The target was an HTH marR-type domain-containing protein from Actinomycetes.

Target sequence: MTSPGPADTAAELADALTRAMKRIRRRTMQRLEPYGITPAQARALRTLAHAPGCESAETMRLSELAERLRIAPRSATTVVDALEEAGLVARTPDPADRRAVRLVLTTAGHGALERISQVRHEVAQQYFGPVSPAEQDSLLRALRHAEEAYEAGTTP

Starting minibinder sequence: GGREELARKLKDLAYEALEDAEEYLRSRGLYSPRNLRRLRAKVDDYVDDYVRDGDEFTPAMVVDVVYEAMDDVLDDIEDDEDLAAA

Backbone model:
Amino acid sequence: MTSPGPADTAAELADALTRAMKRIRRRTMQRLEPYGITPAQARALRTLAHAPGCESAETMRLSELAERLRIAPRSATTVVDALEEAGLVARTPDPADRRAVRLVLTTAGHGALERISQVRHEVAQQYFGPVSPAEQDSLLRALRHAEEAYEAGTTP
Amino acid sequence: GGREELARKLKDLAYEALEDAEEYLRSRGLYSPRNLRRLRAKVDDYVDDYVRDGDEFTPAMVVDVVYEAMDDVLDDIEDDEDLAAA
């Protein structure tokens, strides 16, 4: 309803950051279409690439992928089937439980991740193009400063 | 016609994608009339934003917009449940 006083610049900044991330993400997904990478595939590939706590990086169970994506298991199966059909992901038996299946990125899957990252980089450069390099640098330093302070306050 | 008709069509597509979100809420014990209203309202907001600010409208992007809305509202729902449990 009303914006509180000057102390709410941080709230306005949070809103602006949210909008920037949303616009960069959506344009990135649109520009991945010519490469045959759907938004669902891109989300799944990124999730597989960030599989913390695994002995082998970029492997996780299908059930874990569904949990991380916050989607129904059958929807995760559909996405994985599409990724496997595209040659980006392979199913492998879980060595600890032969009835379980783990997902691993193929060489082509790593290539797709590099493409996604490059496209996102280009989109970000276009989004921030009207912002001078000096202003971009100042913004980046401020964000890094806030993150460092946050981590210091939450990690002993 | 116009943007209003486009928004309605894209919301219809988005609602078809919500079955996955409803199944997820059930798996977490969070399926309720209140949470369904929150999910649909968030989807409505996100689709309206997409129509207002986007320039390419495809079914694949609508599904992605639904997942954006789901991530947002699921964080709110889970925060409320954490507070109720405390």

All structures and effects on binding described here are a prediction model's best guesses, not measurements.

## Variant 1: E19Y and E68S

Binder E19, in helix 1, only grazed target R74, while E68, in helix 3, lay against target R25 and formed salt bridges with R25 and R26. With E19Y and E68S, the variant was expected to be a weaker binder than the starting design, which was kept. Y19 found no steady partner, and S68 hardly reached target R25. Losing the acid's salt bridges was a plausible cost, even though binder D53 and D55 now paired with target R26.

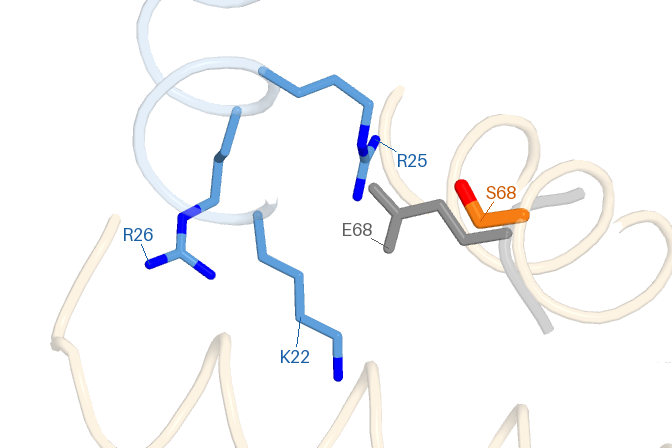
Binder mutation E68S near target K22, R25 and R26, with the old side chain gray, the new one orange and target residues blue. Only one of the repeated predictions is pictured each time, with dashes for its possible hydrogen bonds; the discussion ignores those that don't recur across predictions.

## Variant 2: V65Y and E68L

In binder helix 3, V65Y enlarged a residue that skimmed target R26, and E68L removed the acid paired with target R25 and R26. A much weaker binder was expected, so the starting design stayed. The model could not place the variant confidently. Both neutral replacements of E68 had now accompanied a loss, suggesting that its charge mattered, although neither was tested alone.

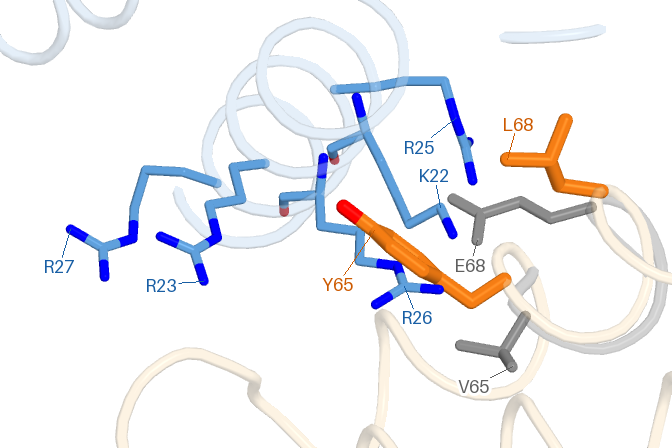
Binder mutations E68L and V65Y, laid onto the earlier design's pose, near target K22, R23, R25, R26 and R27.

## Variant 3: D64K and Y67I

Binder D64 formed a salt bridge with target R25 and rested on P39, and binder Y67 leaned on target R43 and I71. Together, D64K and Y67I were expected to give a much weaker binder, and both were dropped. No reliable complex emerged. A lysine facing target R25 would probably be repelled, though losing the tyrosine ring could also have contributed.

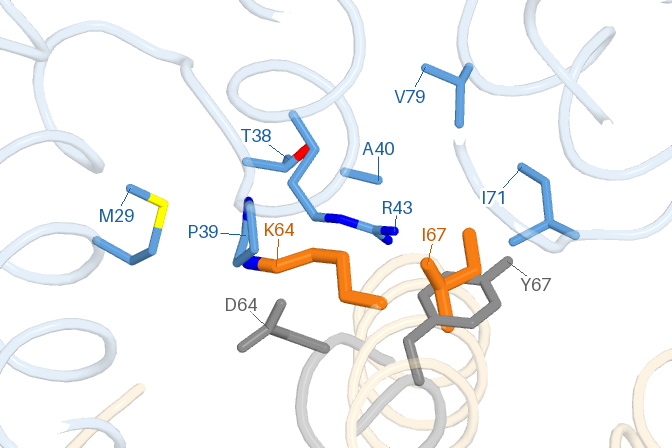
Binder mutations D64K and Y67I among target residues including M29, P39, R43 and I71.

## Variant 4: D20N and Y24F

In binder helix 1, D20N neutralized an acid hydrogen-bonded to target S75, and Y24F took the hydroxyl from a ring lying against target R70. This variant was expected to be a far weaker binder than the start and was set aside. Its placement was too uncertain to read contacts from. Both mutations roughly preserved shape, which pointed to lost charge or hydrogen bonding.

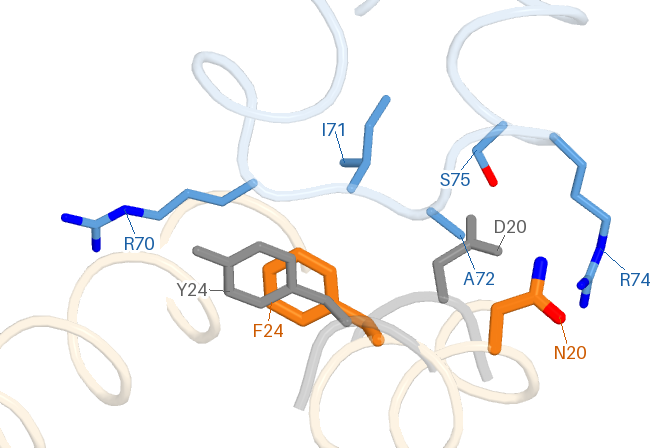
Binder mutations Y24F and D20N, laid onto the earlier design's pose, near target R70, I71, A72, R74 and S75.

## Variant 5: D49E and E56S

D49E lengthened an acid in binder helix 2 that paired with target R26. E56S changed a loop residue that made a backbone hydrogen bond to target Q30 but sat near the like charge of target E33. The pair was expected to make a stronger binder, and this became the best design so far.

E49 reached both target K22 and R26, while S56 kept the hydrogen bond and settled against target Q30. Binder Y46 also gained a hydrogen bond to target K22. Longer reach, relief of repulsion, or both could explain the gain.

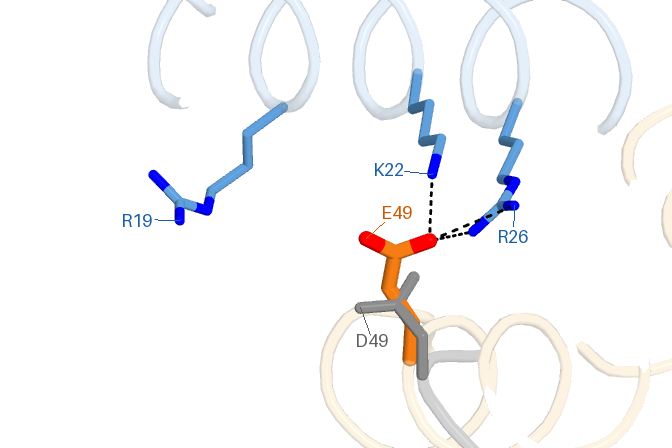
Binder mutation D49E near target R19, K22 and R26.

## Variant 6: Y46F and M61Y

Binder Y46 touched and hydrogen-bonded to target K22, and M61, in helix 3, nestled against target R26, M29 and Q30. Compared with the best design so far, the Y46F and M61Y variant was expected to be a much weaker binder, and it was discarded. No dependable arrangement was predicted. Phenylalanine could not supply the hydrogen bond, and a rigid ring may have fitted poorly where flexible methionine had been.

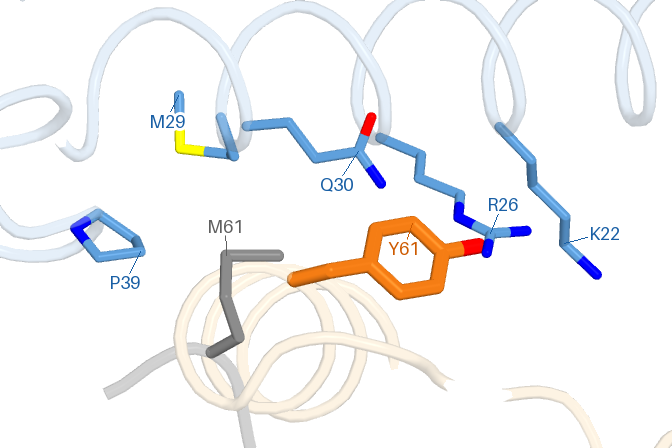
Binder mutation M61Y near target K22, R26, M29, Q30 and P39.

## Variant 7: Y50F and V65M

Y50F altered a binder helix 2 residue that brushed target R26 and Q30, and V65M lengthened one in marginal contact with target R26. The expectation was a far weaker binder, so neither mutation was kept. The model gave no trustworthy complex, and the faint original contacts did not explain so large a loss.

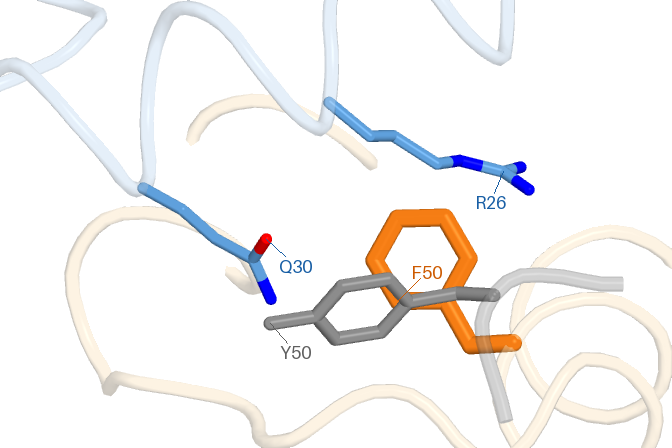
Binder mutation Y50F near target R26 and Q30.

## Variant 8: R28K and Y67Q

Binder R28, in helix 1, had no lasting contact with the target, while Y67 rested on target R43 and I71. With R28K and Y67Q, a stronger binder was expected, and both mutations were carried forward. K28 formed a salt bridge with target E67. Q67 stayed against target R43 and hydrogen-bonded to the backbone of target L69, something the isoleucine side chain tried earlier could not do. Either new polar contact may have helped.

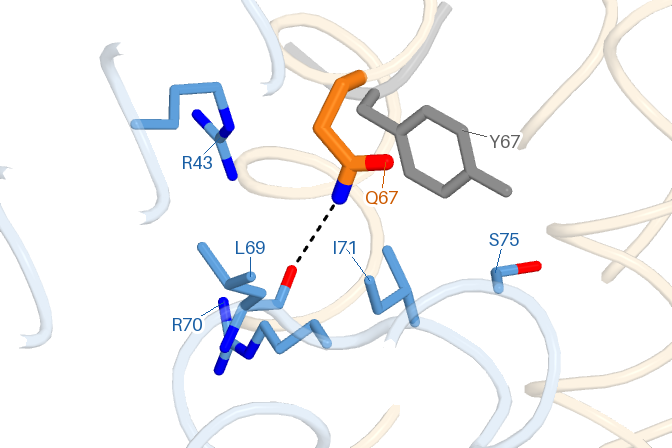
Binder mutation Y67Q near target R43, L69, R70, I71 and S75.

## Variant 9: Y46E and G54L

Y46E put an acid in place of the binder ring lying against target K22, and G54L added a side chain at a loop position with no regular target contact. The variant was expected to be a stronger binder and became the best design so far.

E46 formed salt bridges with target K22 and R26, while binder L54, Y50 and D53 gathered against that same arginine. Binder M61 lost its contact with target R26, and S56 lost its backbone hydrogen bond to target Q30. Better charge matching and closer packing around the basic patch probably outweighed the losses.

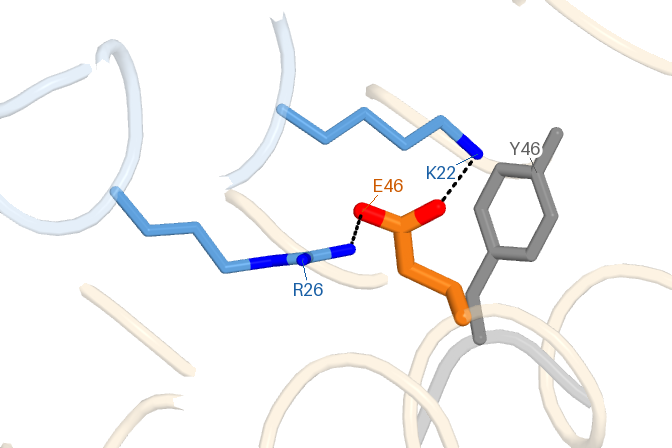
Binder mutation Y46E near target K22 and R26.

## Variant 10: Y24W and L74W

Binder Y24 lay against target R70 and I71, and L74, in helix 3, also touched target R70. Introducing Y24W and L74W was expected to yield a much weaker binder, and the variant was not retained. Both tryptophans kept those partners. However, binder M61 came away from target M29 and P39, and Q67 lost a hydrogen bond to the backbone of target R70. The bulky rings may have shifted the binder enough to loosen contacts elsewhere.

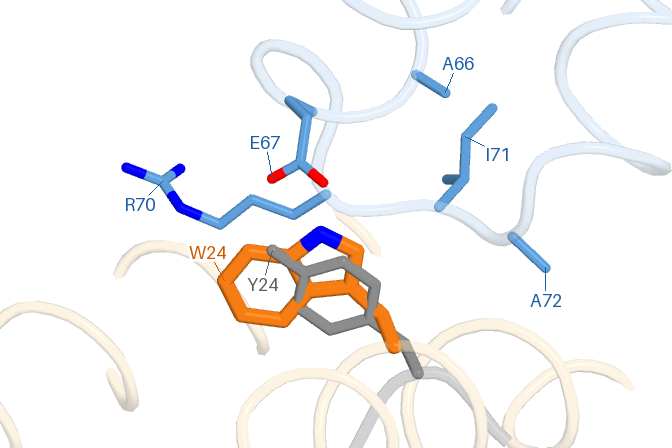
Binder mutation Y24W near target A66, E67, R70, I71 and A72.

## Variant 11: M61F and D72E

In binder helix 3, M61F replaced the methionine seated on target M29 and P39, and D72E lengthened an acid paired with target K22. This combination was expected to be a far weaker binder and was dropped. E72 kept its salt bridge, but F61 made no consistent target contact. Binder D53 also let go of target R26, although new salt bridges formed elsewhere. Lost packing at position 61 seemed the likelier cause.

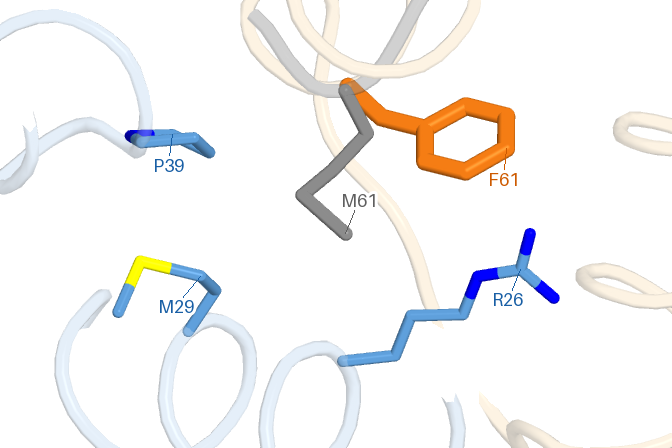
Binder mutation M61F near target R26, M29 and P39.

## Variant 12: Y31A and M61F

Y31A trimmed a binder loop residue with no steady target partner, while M61F again changed the residue touching target M29 and P39. A much weaker binder was expected, leaving the best design so far unchanged. The model could not settle on a placement. The phenylalanine was a suspect, but removing Y31 might also have disturbed the binder's own fold.

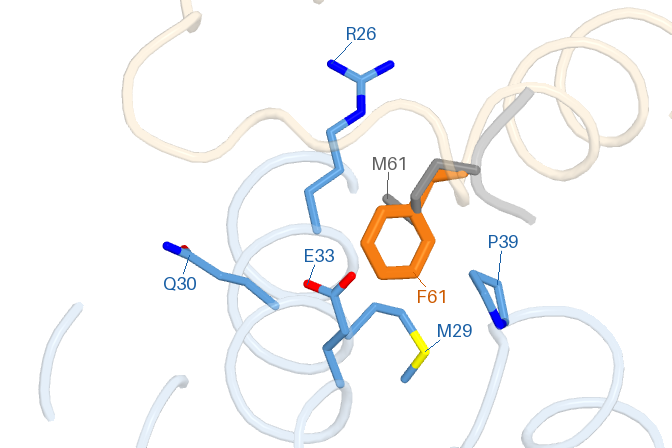
Binder mutation M61F near target R26, M29, Q30, E33 and P39.

## Variant 13: R3K and M61F

Binder R3, early in helix 1, had no persistent target contact, whereas M61 sat on target M29 and P39. The R3K and M61F variant was expected to be a much weaker binder and was not adopted. Here F61 did touch target M29, Q30 and P39, but binder D53 and L54 both lost hold of target R26. Since R3K was conservative and K3 stayed off the target, the ring probably disturbed the surrounding fit.

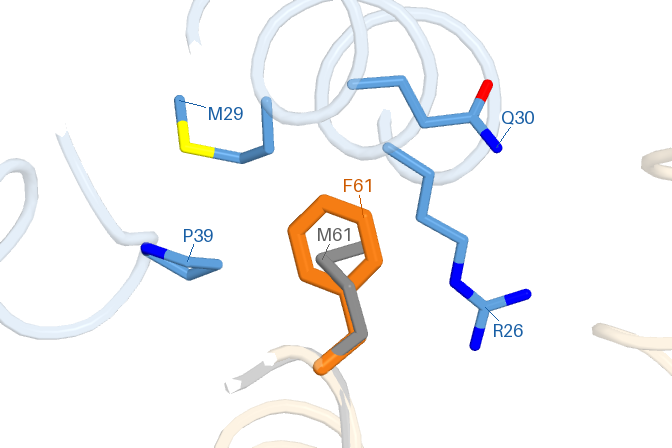
Binder mutation M61F near target R26, M29, Q30 and P39.

## Variant 14: T58G and M61F

T58G removed a binder loop side chain that grazed target E33, and M61F replaced the methionine against target M29 and P39. The result was expected to be a far weaker binder, so both were discarded. G58 still grazed target E33, and F61 met target M29, Q30 and P39. Salt bridges rearranged, with binder E68 trading target R43 for R26 and binder D72 losing target K22. M61F had now fared badly beside four different mutations, which strongly implicated it without isolating it.

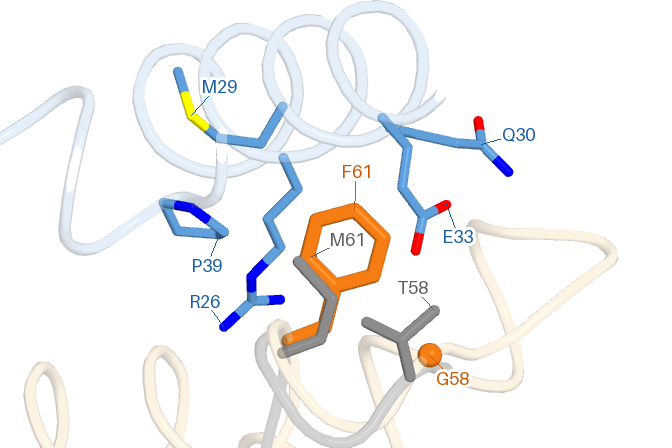
Binder mutations M61F and T58G near target R26, M29, Q30, E33 and P39.

## Variant 15: G2S and D20N

Binder G2 made no stable target contact, while D20 now formed a salt bridge with target R74 as well as its hydrogen bond to S75. With G2S and D20N, the variant was expected to be a much weaker binder, and it was set aside. Its position on the target was uncertain. Both variants carrying D20N had suffered large losses, suggesting that a neutral amide could not stand in for this acid.

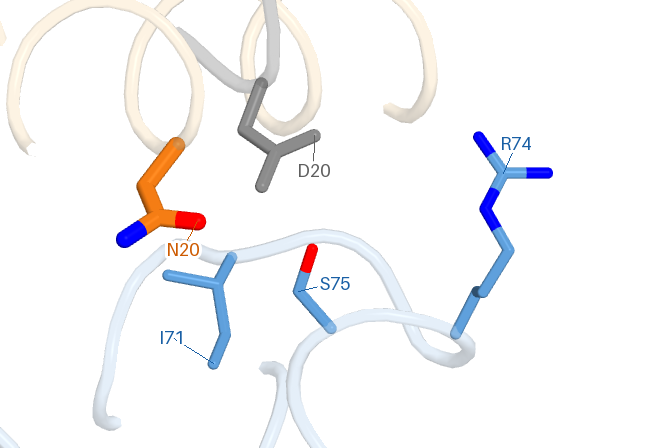
Binder mutation D20N near target I71, R74 and S75.

## The best design and what the predictions favored

Variant 9 was the best overall, carrying R28K, Y46E, D49E, G54L, E56S and Y67Q. It was expected to be a far stronger binder than the start, and its interface was predicted with confidence.

Final sequence: GGREELARKLKDLAYEALEDAEEYLRSKGLYSPRNLRRLRAKVDDEVDEYVRDLDSFTPAMVVDVVQEAMDDVLDDIEDDEDLAAA

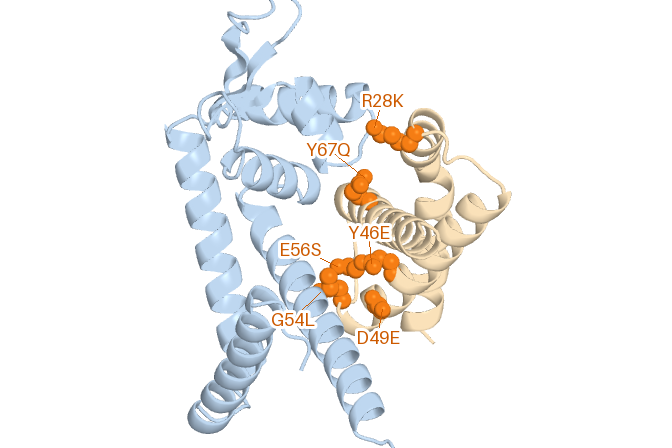
The whole final complex, with the target pale blue, the binder pale orange and side chains that differ from the start as orange spheres.

The predictions favored an acidic binder face matched to this arginine-rich target, though paired mutations left each residue's share an inference. Binder E46 and E49 each bridged target K22 and R26, with D53 engaging target R23 and R26 and L54 adding nonpolar contact alongside. In helix 3, binder D64 and E68 held target R25, E68 and D71 met target R43, D72 met target K22, and D75 and E78 met target R70. The predictions also favored an acid at binder position 20 beside target R74 and S75, a lysine at 28 facing target E67, a small neutral residue at 56, and a glutamine at 67 bonding to the target backbone.

For packing, they favored flexible methionine at binder position 61 against target M29 and P39, with Y24 and L74 against target R70. They argued against aromatic rings at binder position 61, tryptophans together at 24 and 74, the combination of Y50F and V65M, and removing or reversing the negative charge at 20, 64 or 68.